Researcher: The target is a response regulator receiver protein: MQTIILYIGRDTEITVVMNRLLNARPEWKGICVCLDEEAVAICKAQHIDLVLLGNGIDHEAEKALKVSLLELRPGLKIIQHYGGGSGLLYGEIMTALHQV

The starting design is an antibody Fv: VH: QVQLQESGPGLVKPSQTLSLTCSFSGFSLSTSKSGVGWIRQPSGKGLEWLAHIWSRDYKSYNPSLKSRLTISKDTSKNQVSLKITSVTAADTAVYFCARANILQDSIDSWGQGTLVTVSS VL: DIQMTQSTSSLSASVGDRVTITCRASQSIRDFLNWYQQKPGKAVKLLIYWASTLQSGVPSRFSGSGSGTDYTLTISSLQQEDFATYFCQQNLGLPLTFGQGTKLEIK

The predicted pose of the binder on its target:
Amino acid sequence: MQTIILYIGRDTEITVVMNRLLNARPEWKGICVCLDEEAVAICKAQHIDLVLLGNGIDHEAEKALKVSLLELRPGLKIIQHYGGGSGLLYGEIMTALHQV
Amino acid sequence: QVQLQESGPGLVKPSQTLSLTCSFSGFSLSTSKSGVGWIRQPSGKGLEWLAHIWSRDYKSYNPSLKSRLTISKDTSKNQVSLKITSVTAADTAVYFCARANILQDSIDSWGQGTLVTVSS
Amino acid sequence: DIQMTQSTSSLSASVGDRVTITCRASQSIRDFLNWYQQKPGKAVKLLIYWASTLQSGVPSRFSGSGSGTDYTLTISSLQQEDFATYFCQQNLGLPLTFGQGTKLEIK
């Protein structure tokens, strides 16, 4: 059973890298989008275990996304990913998924 | 052209704080695609990663050294600084600063290094 | 911590030889592996990233291969300027870690 991770970004080059990283492990399935409407549609259509907000998202868009996504999935884990490289990404994801 | 240059004290006494400065050109930490970090190499030994800092002041540290390390930046001067507290002879090394390329997931440009000796 | 092992610390070869340098990770690193060249007194140089992608400006005689835990840097026809120490480095997890290095001596 795969952990489903949604990355929401703005920069297409970074999004390609995130797609590689989030699908590098067989235990993860990564879905990467640059449009907030697509992110909302995906959360309506399927279960998501974790959302990563990319570093290109401005403050107002972040607030709007959190409101929309939490209305759809009230227990959804949503974290910031500030773009610190692949080693940091793994640690951030594991902490968020297993945080008690 | 990306260039990085380390500046350091050369000689530091045990128990003091080691301060290093990296001056760079050809890129900026104001964008989200680059980080700057520090790697050291004791004489005749391998490379040890210390820390990186990225555009939004996000920082990562080697966990074994985290309590002694502080990385900071001055984006307007294109500088990154590293402090290592409570130094011992084990901190004697060549210190490199380098650019992390987030798109490549690599350390793609390095300075030439600066030797720091910890000695009484 | 993910340990990176380069089992050969020193290797001698002649100009024109095909040379391979190996690197083993303590766990699968999924191609999150980079290769670097270090010469005394010079800036360290990135050669290969993502296991097999050649960095811009690096001669095509350099190539990378491998997967999982086992990775190889190949120099297809050794040149005089290739005398150096070569390091692998994993980028899957923190701390970022390097192999001990393989010193290539040209004779």

How does it sit on the target?

Modeller: Every structure and outcome here comes from computation, with no experimental measurement behind it. Numbering is sequential along each chain, and antibody residues are marked VH or VL.

VH Lys33 and VH Leu103 meet the target around Glu13 and Ile14, at the start of a helix. VL Trp50, VL Phe32 and VL Arg30 follow that helix from Arg20 into the loop at Pro26. CDR-H2, CDR-H3 and CDR-L3 gather around the target's glycine-rich stretch from Tyr82 to Leu88. This design is our initial template.

Researcher: What does VH Leu103Asp do in CDR-H3?

Modeller: It is predicted to bind worse. The leucine rests against target Glu13 and Ile14, whereas the mutant has no reliable pose. Aspartate offers less nonpolar surface and brings a negative charge near Glu13, either of which could hurt.

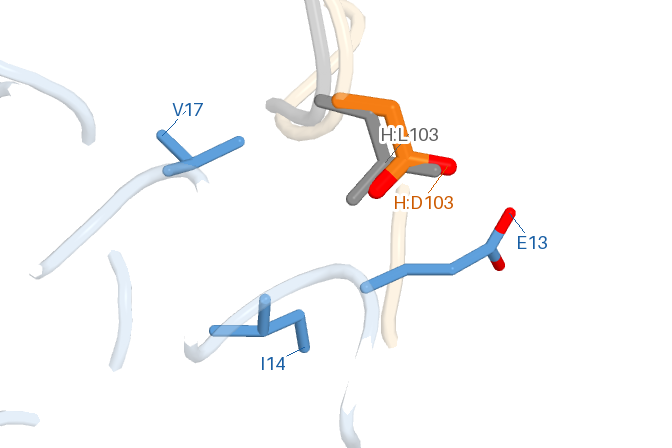
VH Leu103Asp is overlaid on the template's pose near target Glu13, Ile14 and Val17, with the old side chain gray, the new one orange and target residues blue. Here and below, any dashes link polar atoms that lie close in one sampled model; the text counts only contacts that most of the models share.

Researcher: And VH Lys33Asn, in CDR-H1?

Modeller: That substitution is computed to be unfavorable. Lysine forms salt bridges with target Asp11 and Glu13 and lies against Ile14. Asparagine cannot be placed with confidence, but a short, neutral side chain cannot supply those charge pairs.

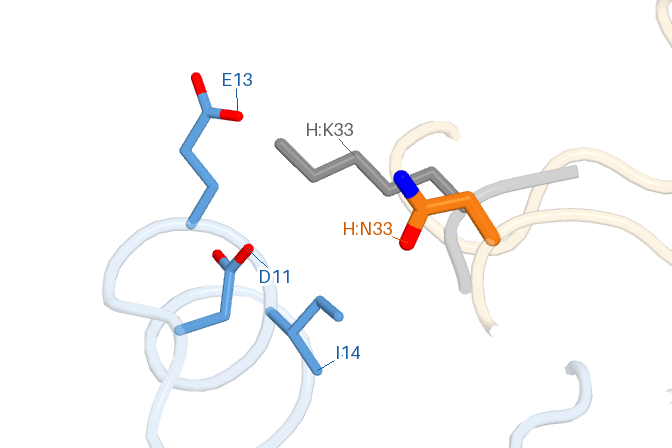
VH Lys33Asn is shown with target Asp11, Glu13 and Ile14.

Researcher: How does VH Ser60Lys + VH Ile102Thr fare?

Modeller: The pair is predicted to impair binding. In the template, the CDR-H2 serine contacts target Leu88 and the CDR-H3 isoleucine contacts Gly83. The mutant's arrangement is uncertain. Lysine may suit its nonpolar neighbor poorly, or threonine may cover the loop less well, but the effects cannot be separated.

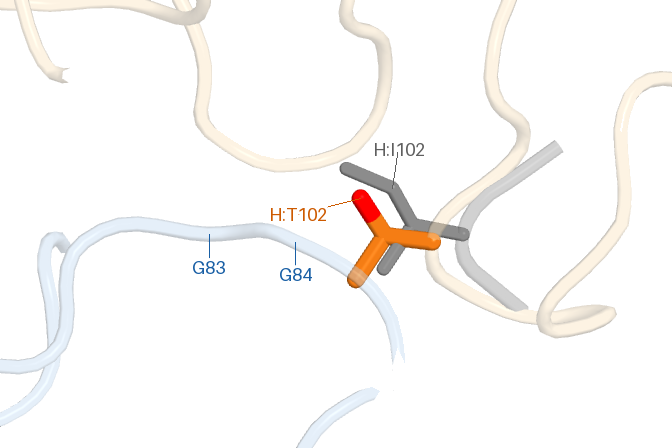
VH Ile102Thr appears beside target Gly83 and Gly84.

Researcher: What about VH Lys33Met?

Modeller: It is predicted to bind more weakly, and no dependable pose emerges. Methionine roughly preserves lysine's length and could in principle still cover target Ile14. I infer that the missing positive charge opposite Asp11 and Glu13 matters, as with asparagine.

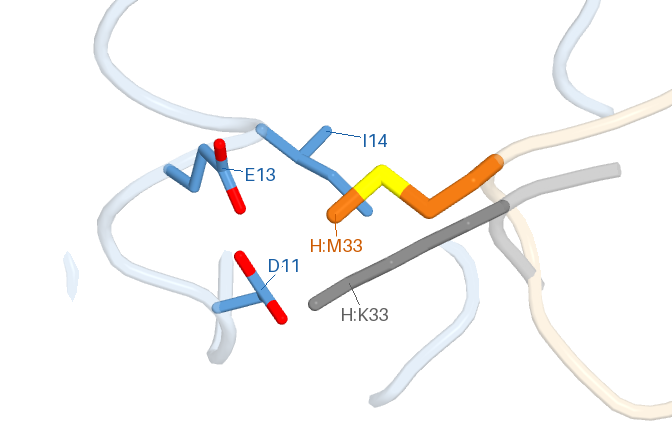
Target Asp11, Glu13 and Ile14 are drawn around VH Lys33Met.

Researcher: What happens with VL Gly93Leu, in CDR-L3?

Modeller: This is predicted to be deleterious. Glycine only grazes target Gly87, and the leucine mutant's placement is unresolved, so the contacts do not explain the result.

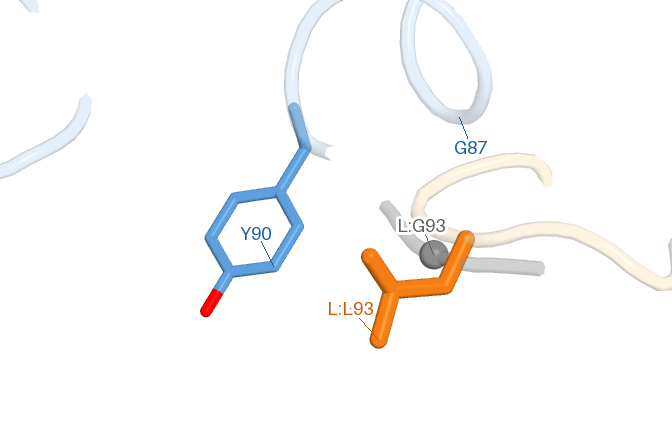
VL Gly93Leu is shown near target Gly87 and Tyr90.

Researcher: And VH Lys33Thr + VL Phe32Met?

Modeller: Together they are predicted to bind worse, with no trustworthy pose. Threonine cannot keep the salt bridges to target Asp11 and Glu13. Methionine replaces a CDR-L1 ring that lies against target Leu21, Ala24 and Ser86. Losing the lysine could be enough, so this says little about methionine alone.

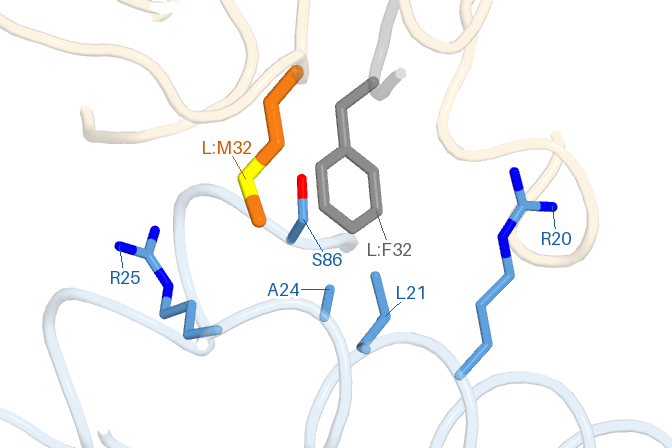
VL Phe32Met is drawn with target Leu21, Ala24, Ser86 and their neighbors.

Researcher: How about VH Lys33Gln + VL Leu94Ile?

Modeller: The combination is computed to be unfavorable. Glutamine removes the charge facing target Asp11 and Glu13, while isoleucine changes the branching of a CDR-L3 residue touching Gly87 and Leu88. The new contacts are uncertain. Charge loss fits the earlier mutants, though either substitution could contribute.

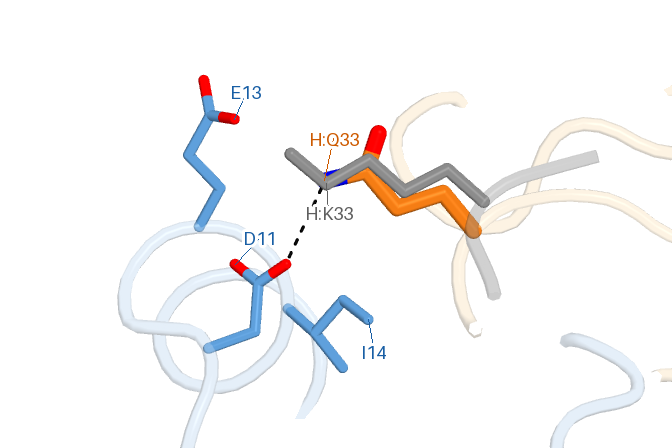
VH Lys33Gln appears with target Asp11, Glu13 and Ile14.

Researcher: What comes of VH Trp54Thr + VL Phe32Trp?

Modeller: This mutant is predicted to bind more weakly. VH Trp54, in CDR-H2, covers target Gly84 and Leu88, which threonine is probably too small to do. A larger ring at VL position 32 might also crowd target Leu21, Ala24 or Ser86. Without a reliable pose or single mutants, both remain conjectures.

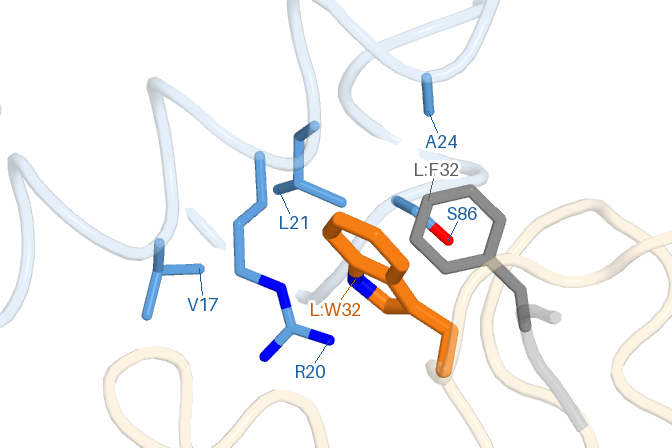
VL Phe32Trp is shown among target Val17, Arg20, Leu21, Ala24 and Ser86.

Researcher: And VL Trp50Arg, in CDR-L2?

Modeller: It is predicted to impair binding, so the starting design remains the template. Tryptophan lies against target Arg20, and aromatic rings are generally good partners for arginine. The mutant's geometry is unclear, but a second arginine could introduce repulsion.

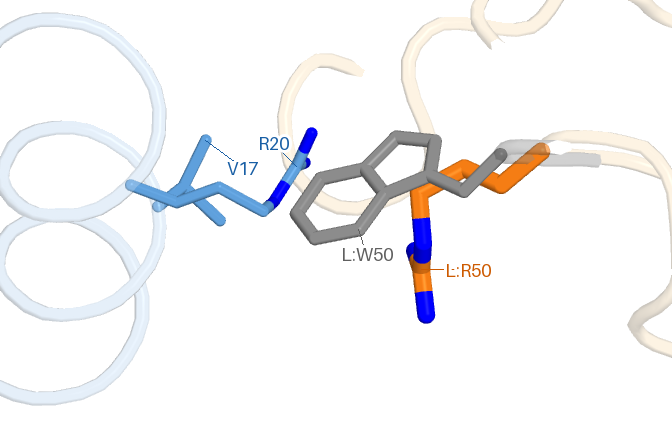
VL Trp50Arg is drawn beside target Val17 and Arg20.

Researcher: What does VL Arg30Tyr do in CDR-L1?

Modeller: It is predicted to bind far more tightly and becomes the template. Arginine hydrogen-bonds to the backbone of target Ala24 and contacts Ala24 and Pro26. Tyrosine gives up that bond and settles against Arg25 and Pro26. Its ring plausibly suits the proline and avoids a like charge near Arg25. Elsewhere, VH Tyr58 gains contact with target Gly83 and VH Leu103 with Val17, suggesting a wider adjustment of the fit.

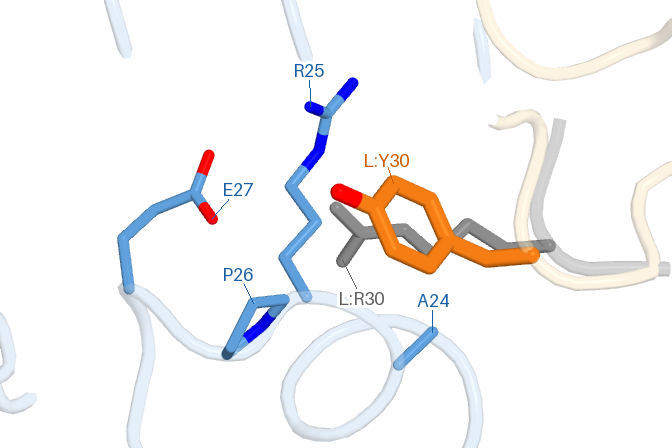
VL Arg30Tyr is shown with target Ala24, Arg25, Pro26 and Glu27.

Researcher: On that template, how does VL Leu94Ser fare?

Modeller: It is predicted to bind worse. Leucine sits against target Gly87, which serine hardly reaches. VH Arg56 also loses its hydrogen bond to target Asn55, and VH Tyr58 its contact with Gly83. The leucine's bulk may help position the neighboring CDR-H2.

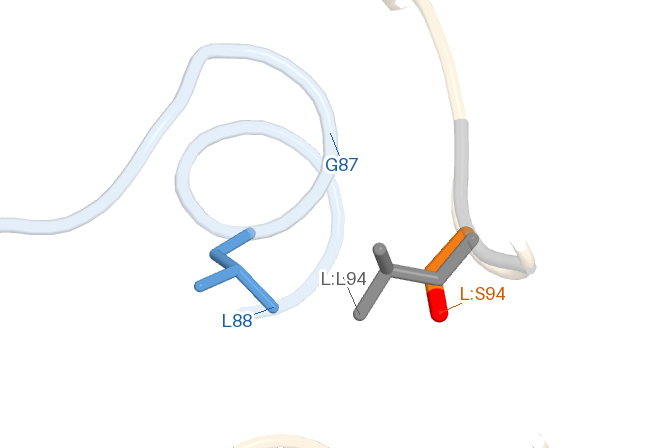
VL Leu94Ser appears next to target Gly87 and Leu88.

Researcher: And VH Ile102Asp?

Modeller: That is predicted to be about neutral, and it is not carried forward. In this template, isoleucine only brushes target Val17 and Gly84. Aspartate makes similarly faint contacts with Ile14, Val17 and Gly83 through Gly85, while VH Leu103 loses its packing against Val17. Such a loosely engaged position can apparently accept a charge.

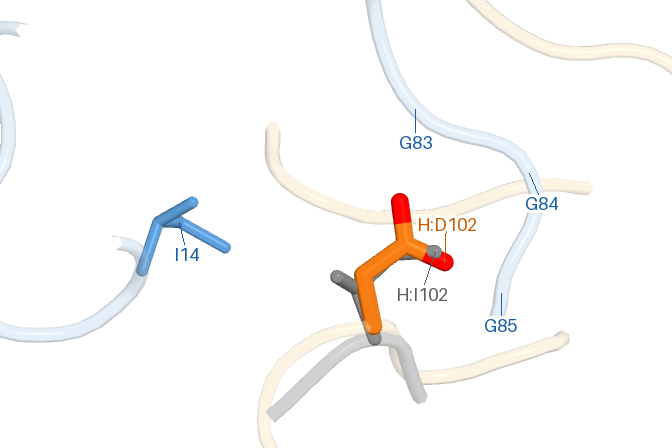
VH Ile102Asp is drawn with target Ile14, Gly83, Gly84 and Gly85.

Researcher: What about VH Leu103Glu + VL Leu92Tyr?

Modeller: The pair is computed to be strongly unfavorable. VH Leu103 contacts target Glu13, Ile14 and Val17, and VL Leu92, in CDR-L3, contacts Arg25. The mutant has no credible pose. An acid near Glu13 may be the problem, as suspected for aspartate here, but the tyrosine's share is unknown.

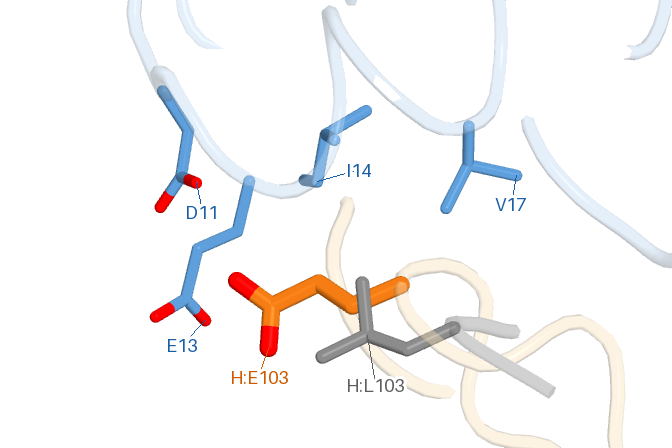
VH Leu103Glu is shown near target Asp11, Glu13, Ile14 and Val17.

Researcher: How does VH Arg56Ala + VL Tyr30Arg compare?

Modeller: It is predicted to bind far more weakly, and its placement is uncertain. Alanine removes a CDR-H2 side chain that hydrogen-bonds to target Asn55 and Tyr82 and leans on Tyr82. The VL reversion removes the ring against target Arg25 and Pro26. That reversion could explain much of the loss, leaving the cost of alanine undetermined.

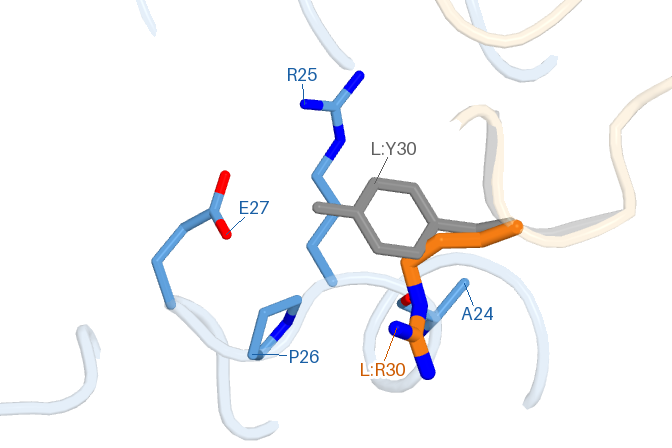
VL Tyr30Arg appears alongside target Ala24, Arg25, Pro26 and Glu27.

Researcher: What happens with VL Gly93Ile?

Modeller: This substitution is predicted to improve binding and joins the template. Where glycine merely skims target Gly87, isoleucine reaches Tyr90, probably adding useful nonpolar contact with the ring. Leucine here is computed to be unfavorable, but on the template with VL Arg30, so the difference could reflect either side-chain shape or background.

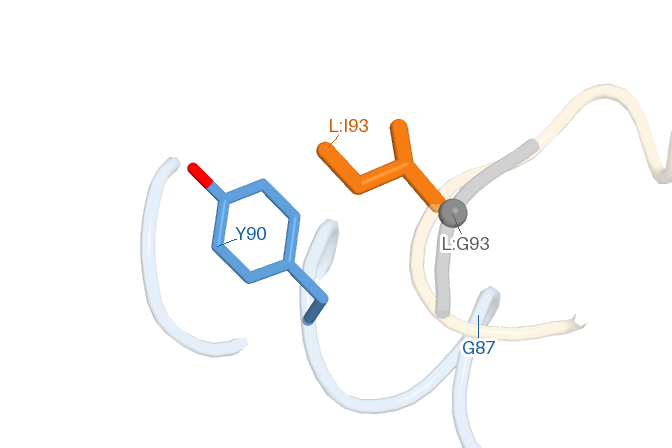
VL Gly93Ile is drawn with target Gly87 and Tyr90.

Researcher: And VH Ile102Glu + VL Asn91His?

Modeller: The mutant is predicted to bind better, and both substitutions are kept. At VH position 102, contact shifts from target Gly83 and Gly84 to Ile14 and Gly83. In CDR-L3, VL Asn91 uses its backbone to hydrogen-bond with target Ser86 and Gly87, whereas histidine touches them only lightly.

Around them, VH Tyr58 gains a hydrogen bond to the backbone of target Tyr82, VH Asp105 gains contact with Gly85, and the VL Leu92 backbone bonds to Ser86. In exchange, VH Asp105 loses its bond to the Ser86 side chain, VL Tyr30 its contact with Arg25, and VL Leu94 its contact with Leu88. The benefit may come from this rearrangement, and neither substitution can be credited alone.

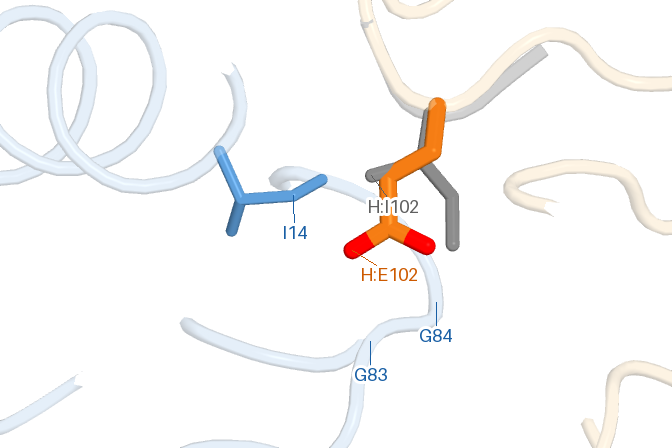
VH Ile102Glu is shown beside target Ile14, Gly83 and Gly84.

Researcher: Which design ranks highest overall?

Modeller: The one carrying VH Ile102Glu + VL Arg30Tyr + VL Asn91His + VL Gly93Ile. It is predicted to bind far better than the starting design, and its interface is modelled with confidence. Its sequence is: VH: QVQLQESGPGLVKPSQTLSLTCSFSGFSLSTSKSGVGWIRQPSGKGLEWLAHIWSRDYKSYNPSLKSRLTISKDTSKNQVSLKITSVTAADTAVYFCARANELQDSIDSWGQGTLVTVSS VL: DIQMTQSTSSLSASVGDRVTITCRASQSIYDFLNWYQQKPGKAVKLLIYWASTLQSGVPSRFSGSGSGTDYTLTISSLQQEDFATYFCQQHLILPLTFGQGTKLEIK

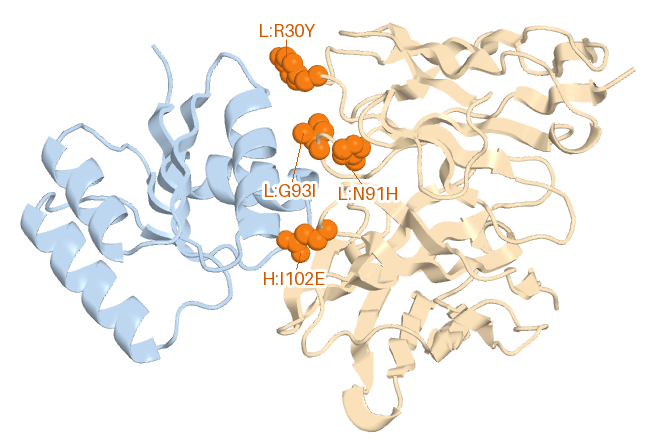
The whole final complex is shown with the target pale blue, the binder pale orange and the side chains that differ from the start as orange spheres.

Researcher: What does this target want from a binder?

Modeller: The predictions favor lysine at VH position 33, opposite target Asp11 and Glu13, and nonpolar leucine at VH position 103, against Glu13 and Ile14. On VL, they favor tyrosine at position 30 by target Pro26, the largest gain from one substitution, along with isoleucine at 93 against Tyr90 and leucine at 94 over Gly87. VH position 102 tolerates an acid, though glutamate is supported only together with VL His91.

The favored design also keeps VL Trp50 and VL Phe32 on the target helix, and VH Trp54, VH Arg56, VH Tyr58 and VH Asp105 along the glycine-rich stretch. Of these, only VL Trp50 is probed by a single substitution.

The predictions argue against a neutral residue at VH position 33, an acid at VH position 103, serine at VL position 94, and arginine at VL positions 30 or 50, near the target's own arginines.